The starting design is a helical minibinder of 67 residues, set against a surface made mostly of strands on a bacterial cyclophilin-like domain-containing protein.

Target sequence: MSISVFYVTVNGVTFTAVFAENVGAQALKEKLEKGPVTIHMDDYGGFEKVGSLGESFPTANSQTTTKAGDIVLYQGNQIVMFYGSNAWSYTRLGYVEDQKGWKEALGSGSVSVTFSLTEKP

Starting binder sequence: DEEEEHAEIQEILEYILADEPDEEGIELMIYLLENYSYEELSENFGGAFIDAKERVEKAIAELEAAQ

The two are predicted to dock like this:
């Protein structure tokens, strides 16, 4: 995998995330190679934002305790971004490196999030 | 303990989410709602709990409509 990072843009703020190394993360990379993807994400539990990828990715599910900044694949078809913690069976997609302002940018409620391989999608 | 309790509830939710809920899946959701508050389940399982609950609600609605 020659590209090791992707970008997450929410509420005008762009964060750098590092790809995980698995078949699900590779599928995300391949999707983003076709252009930026914008996903409507809903808030659940006070710790996560969840949105549909609109397709199923291959999975490498493992029991995982997540932390703020983690980005995972849930049930093969949903992308989940954490600003708190959960324990569940996920496929890791990546994690946000510098989380300064991460929780604030995500805010409460639903958000529109853009994923891209370029810093300015 | 909390880790063991979380794992037990997760197992139930995974059962419900694995396929369309049958009578057992409906009974398991009822069990969860009788033993835990909605807030506890929502705050500890987030979208997975909401998804499972919605599937059970849909299954119940379909059974009632078939009557």
């Amino acid at each position: 995998m020659s590209i090791s990072v992707f970008y997450v843009t929410v509420n005008g703020v762009t964060f750098t995330a590092v790809f995980a190394e698995n078949v699900g993360a590779q599928a995300l990379k391949e999707k983003l190679e076709k252009g930026p993807v914008t996903i409507h994400m809903d808030d659940y539990g006070g710790f996560e934002k969840v949105g549909s990828l609109g397709e199923s990715f291959p999975t490498a599910n493992s029991q995982t305790t997540t932390k703020a900044g983690d980005i995972v694949l849930y049930q093969g078809n949903q992308i989940v971004m954490f600003y708190g913690s959960n324990a569940w069976s996920y496929t890791r997609l990546g994690y946000v490196e510098d989380q300064k302002g991460w929780k604030e940018a995500l805010g409460s409620g639903s958000v529109s999030v853009t994923f891209s391989l370029t810093e300015k999608p | 303990d909390e880790e063991e309790e979380h794992a037990e509830i997760q197992e139930i939710l995974e059962y419900i989410l694995a396929d369309e809920p049958d009578e057992e899946g409906i009974e398991l959701m009822i069990y969860l709602l009788e033993n835990y508050s909605y807030e506890e389940l929502s705050e500890n399982f987030g979208g997975a709990f909401i998804d499972a609950k919605e599937r059970v609600e849909k299954a119940i609605a379909e059974l009632e409509a078939a009557q």

All structures and effects here are computed rather than measured, with each outcome reflecting how a predicted interface is rated.

In the starting complex, binder residues Q10, L13, E14 and L17 of helix 1 gather around the target's W88, joined by F45 of helix 3. Q10 also hydrogen-bonds to target Q63, and binder H6 rests on target A87. From helix 4, G47 makes a backbone hydrogen bond to target E48, A48 lies against target Y74 and W88, and I50 leans on target Y44. Every substitution is made in the binder and judged against the working design, meaning the best one so far.

Trial 1 makes A48→I, and predicted affinity falls sharply. The alanine fits its lone methyl group against target Y74 and W88, whereas the isoleucine variant cannot be placed with confidence. A branched side chain is probably too bulky beside these rings.

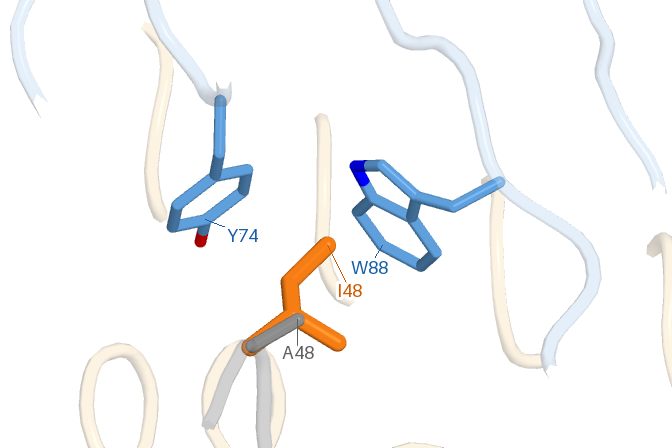
A48→I overlaid on the earlier pose near target Y74 and W88, with the old side chain gray, the new one orange and target residues blue. These views use one predicted model apiece and draw its polar contacts as dashes; the discussion ignores those that don't recur across predictions.

Trial 2, S42→N + A48→E, ranks far worse. S42 in helix 3 only grazes target G45 and F47, and the variant has no reliable binding mode. Putting a carboxylate against the aromatic rings beside binder position 48 may be costly, but the two substitutions cannot be judged separately.

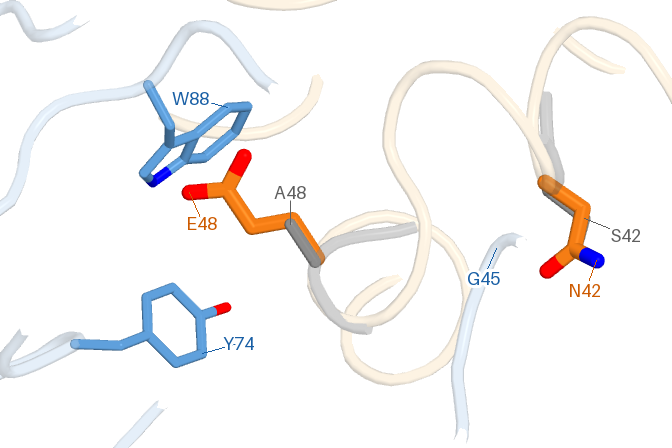
S42→N + A48→E laid onto the earlier pose, with target G45, Y74 and W88.

With L13→Y in trial 3, predicted affinity is much lower. Leucine gives helix 1 a nonpolar contact with target W88. Tyrosine is longer, more rigid and tipped with a hydroxyl, so it may not fit the same space, though the new complex is too uncertain to show this.

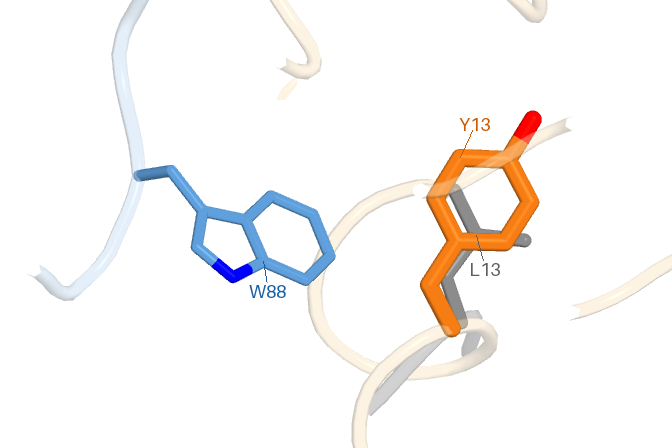
L13→Y superimposed on the earlier pose beside target W88.

Trial 4 combines L13→V + F45→H and ranks far worse. Both original residues touch target W88, and no dependable placement emerges without them. Valine has less reach than leucine and histidine is more polar than phenylalanine, so either could disturb the packing around the tryptophan.

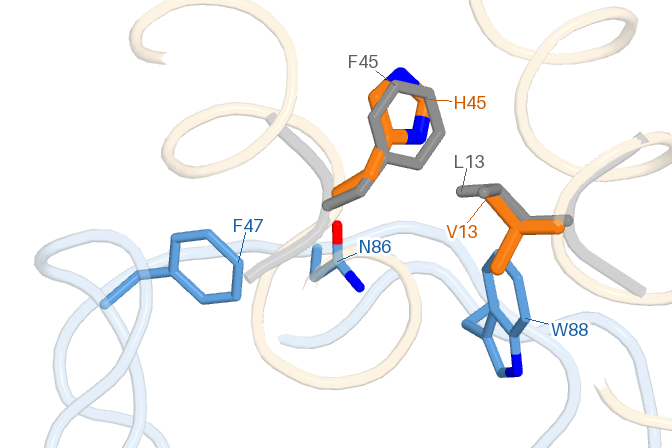
L13→V + F45→H on the earlier pose, with target F47, N86 and W88.

In trial 5, A48→W + D51→I brings a steep fall in predicted affinity. D51 in helix 4 has only a glancing contact with target Y74 and Q75, while A48 sits directly against the target's rings. The variant's contacts are uncertain, but crowding by the large new indole would agree with trial 1.

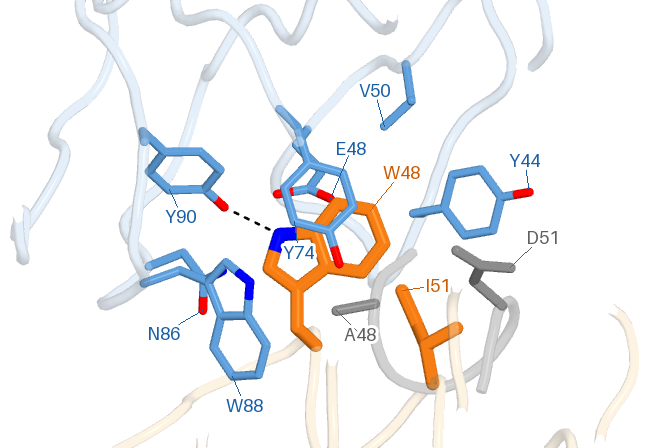
A48→W + D51→I among target Y44, E48, V50, Y74, N86, W88 and Y90.

Trial 6 introduces H6→R + E43→N, and the design ranks much worse. H6 rests on target A87, and E43 in helix 3 skims target G45 and F47. Together the substitutions add a positive charge and remove a negative one, but with no trustworthy pose the cause of the loss stays open.

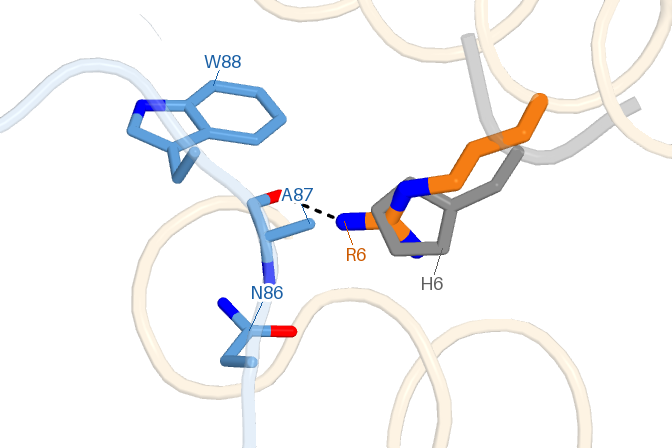
H6→R near target N86, A87 and W88.

Trial 7 tests E43→H alone, and predicted affinity is far lower. The binder loses its well-defined position, which the glutamate's faint contact with target G45 and F47 does not explain. A residue can evidently matter to the prediction while hardly meeting the target.

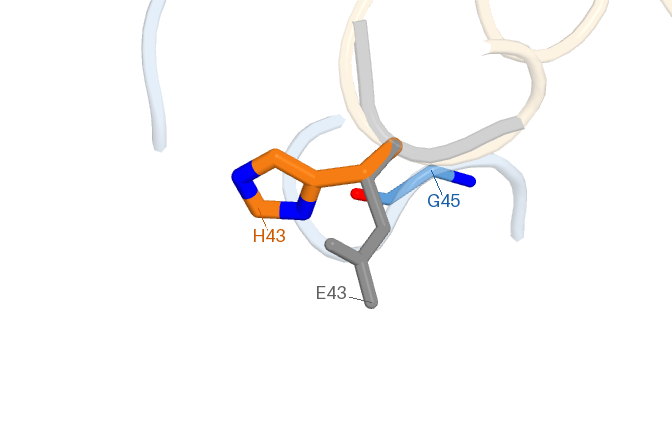
E43→H overlaid on the earlier pose next to target G45.

A48→Y, in trial 8, ranks far worse. Aromatic side chains often pair well with rings such as target Y74 and W88, but they need room to do so. The alanine's contacts give way to an uncertain pose, again suggesting that space here is tight.

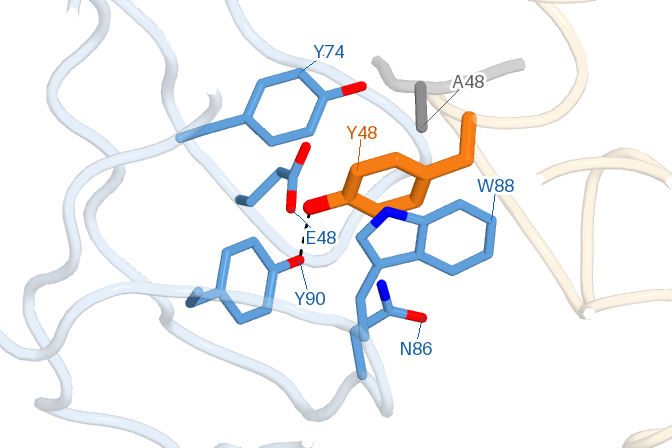
A48→Y with target E48, Y74, N86, W88 and Y90.

Trial 9 pairs H6→M + E43→K, and predicted affinity falls a long way. Methionine replaces the ring that lies on target A87, while lysine reverses the charge near target G45 and F47. The new contacts cannot be read reliably. Given trial 7, losing the glutamate might be enough to account for the result.

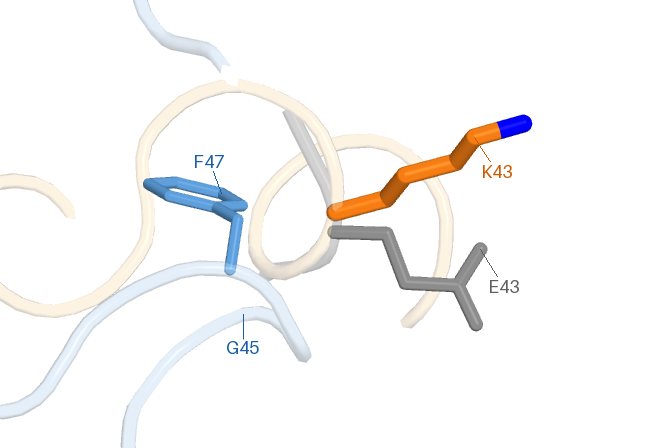
E43→K laid onto the earlier pose beside target G45 and F47.

For H6→R + A48→P in trial 10, predicted affinity is lower. The substitutions alter side chains that meet target A87, Y74 and W88, and the binder's placement becomes doubtful. Proline is compact, but it restricts the backbone and lacks an amide hydrogen, so it may disturb helix 4. The arginine could also contribute.

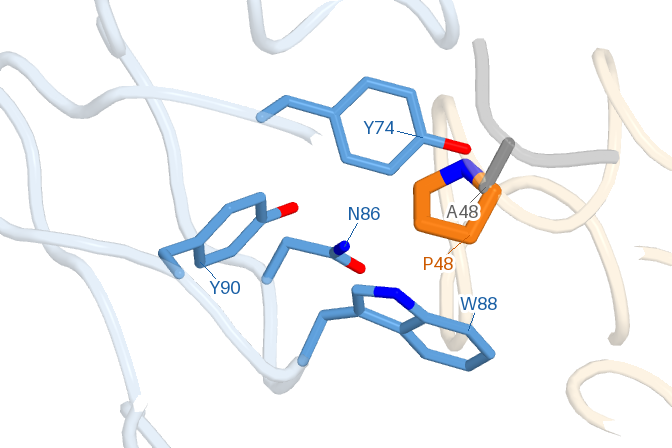
A48→P near target Y74, N86, W88 and Y90.

Trial 11, E14→V, ranks far worse. The glutamate lies against target W88, and the valine variant finds no convincing pose. Valine is more hydrophobic, but it is also shorter and less suited to a helix, which may outweigh any benefit beside the ring.

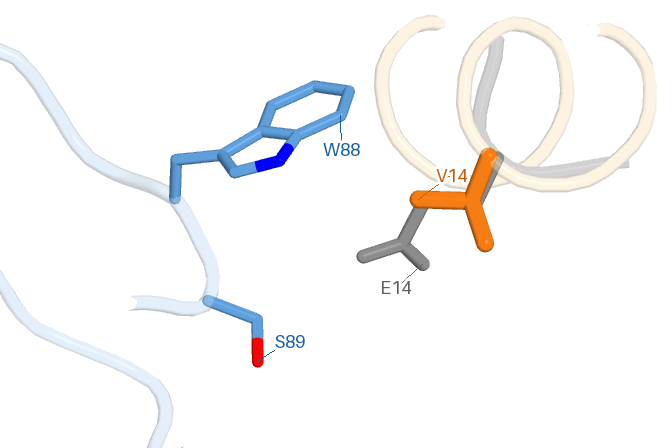
E14→V on the earlier pose, with target W88 and S89.

With E43→S in trial 12, predicted affinity falls heavily. A small polar residue, like the histidine before it, leaves the complex poorly defined. The glutamate's marginal contact with target G45 and F47 offers no explanation, and the starting sequence remains the working design.

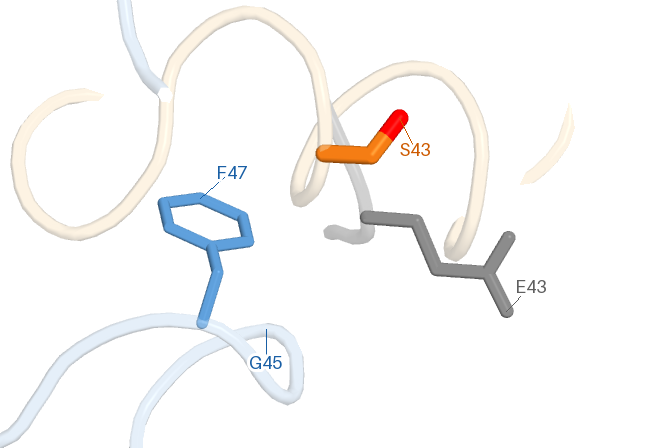
E43→S beside target G45 and F47.

Trial 13 makes F45→A + D51→F, and predicted affinity rises. The smaller A45 still touches target W88. Where D51 merely brushed target Y74 and Q75, F51 lies against target Y44, V50 and Q78. Binder H6 also changes its contacts, trading its packing on target A87 for a hydrogen bond to that residue's backbone and a contact with W88.

Covering a largely nonpolar patch with a phenyl ring is a plausible source of the gain, as is an easier fit around target W88, but neither substitution is tested alone. Both are carried into the working design.

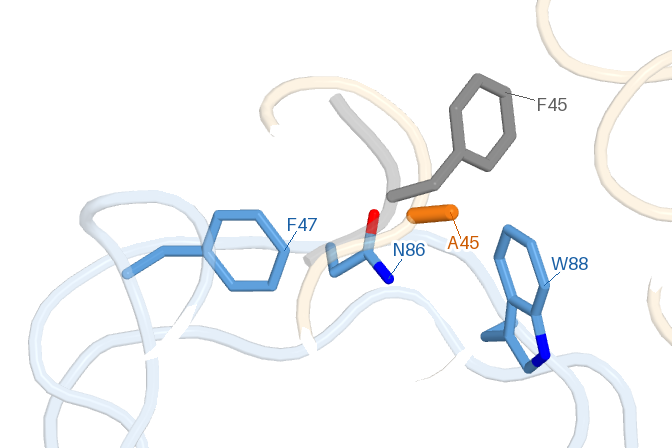
F45→A with target F47, N86 and W88.

In trial 14, G46→L ranks far worse than the new working design. The glycine sits in the loop between helices 3 and 4, in light contact with target Y44, G45, F47 and E48. With leucine, the binder has no secure placement. The turn may need backbone angles that favor glycine, or it may lack room for a side chain.

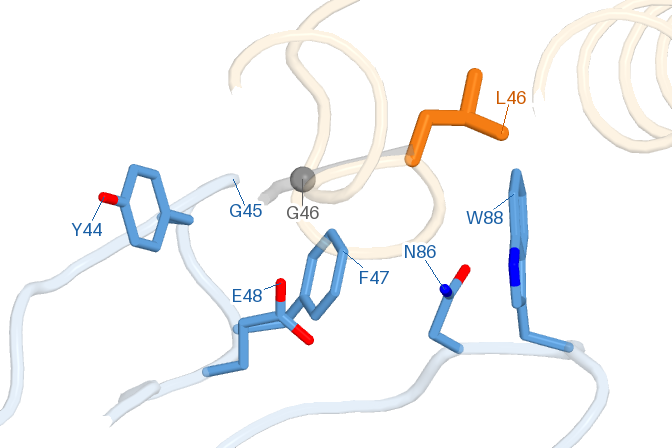
G46→L overlaid on the earlier pose among target Y44, G45, F47, E48, N86 and W88.

Trial 15 introduces G47→F, and predicted affinity is much higher. Binder position 47 keeps its backbone hydrogen bond to target E48 and now sets a ring against target Y44, V50, Y74 and Q78. Meanwhile, binder F51 gives up its contacts with target Y44 and V50, and A48 no longer rests on target Y74.

Because this is a single substitution, the gain belongs to it. The likely reason is that a phenyl ring fits this aromatic and aliphatic patch better from position 47 than from position 51, while leaving the hydrogen bond intact. F47 joins the working design.

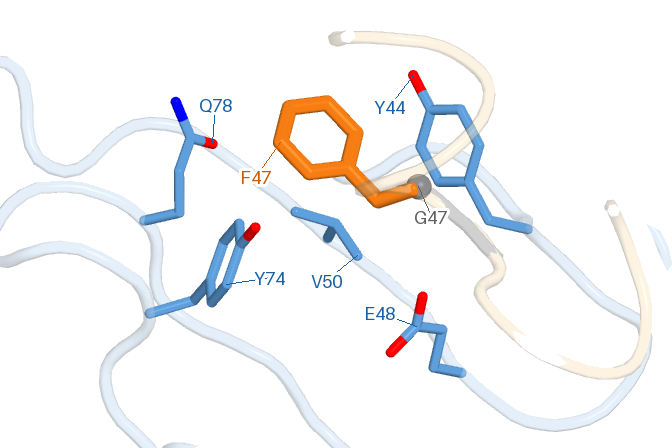
G47→F with target Y44, E48, V50, Y74 and Q78.

A48→P, alone in trial 16, sends predicted affinity sharply lower. In the working design the alanine still meets target W88, while the proline variant has no clear binding mode. Unlike trial 10, this isolates the proline, whose ring may crowd the site or shift the neighboring backbone that bonds to target E48.

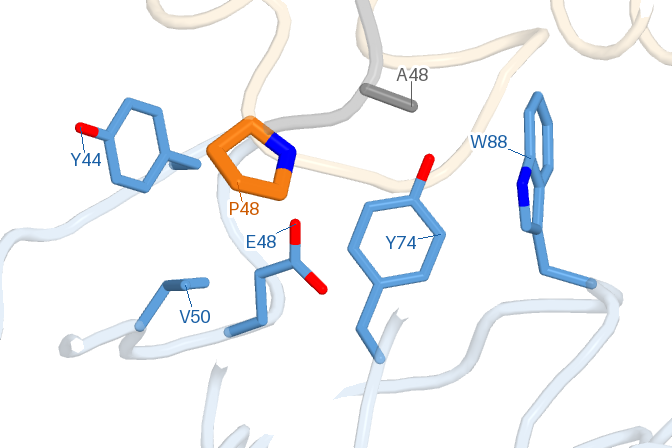
A48→P laid onto the earlier pose, with target Y44, E48, V50, Y74 and W88.

Trial 17 makes Q10→S, which ranks far worse. Glutamine does two jobs, hydrogen-bonding to target Q63 and lying against target W88. Serine can also form hydrogen bonds, but is probably too short for either role here, and the variant's pose is unreliable.

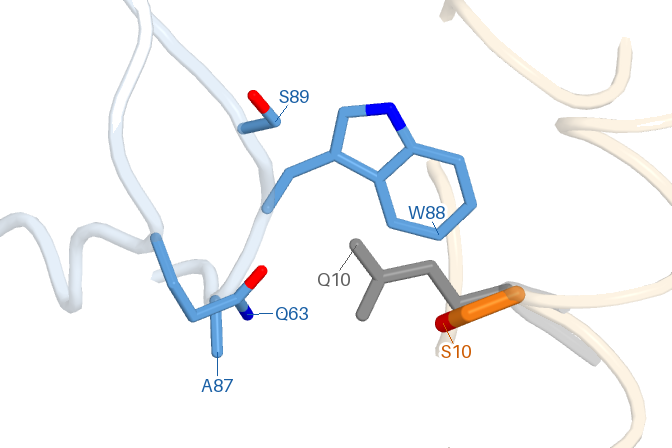
Q10→S near target Q63, A87, W88 and S89.

In trial 18, A48→P + F51→D gives much lower predicted affinity. Before the change, A48 touches target W88 and F51 only grazes target Q75. Afterward, the binder's position is uncertain. Since proline alone causes a large loss, this trial cannot tell whether F51 is still needed.

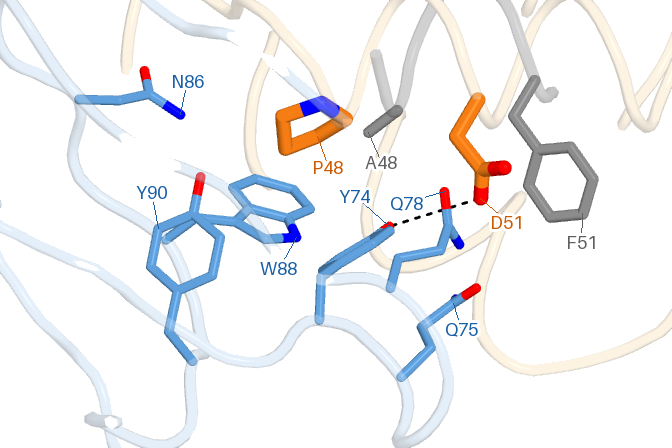
A48→P + F51→D with target Y74, Q75, Q78, N86, W88 and Y90.

The best design overall comes from trial 15 and carries F45→A + G47→F + D51→F. It ranks far better than the start, and its interface is predicted with confidence.

Final binder sequence: DEEEEHAEIQEILEYILADEPDEEGIELMIYLLENYSYEELSENAGFAFIFAKERVEKAIAELEAAQ

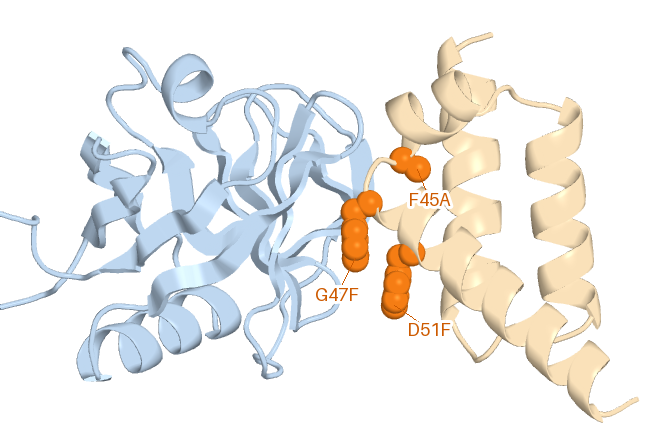
The whole final complex, with the target pale blue, the binder pale orange and the side chains that differ from the start as orange spheres.

The predictions favor a binder that covers two features of this target. One is the patch formed by target Y44, V50, Y74 and Q78. It suits an aromatic ring at binder position 47, supported by that residue's backbone hydrogen bond to target E48 and by the nonpolar I50 against target Y44. Phenylalanine at binder position 51 belongs to a favorable pair of substitutions, but it ends up at the edge of the interface and its own value is unresolved.

The other feature is target W88, which the binder surrounds with side chains of modest size. The favored arrangement has leucine at binder position 13 and alanines at 45 and 48, although A45 is never tested alone. Binder H6 and Q10 also touch the tryptophan, and are polar and long enough to hydrogen-bond to the backbone of target A87 and to target Q63, respectively.

In the binder, the predictions argue against bulk or proline at position 48, tyrosine at 13, a side chain as short as serine at 10, and leucine in place of the loop glycine at 46. They also favor keeping the glutamates at 14 and 43, even though neither is among the main final contacts. Extra hydrophobic bulk is favored where it can reach the patch around target Y44 and V50, and is best avoided close to target W88.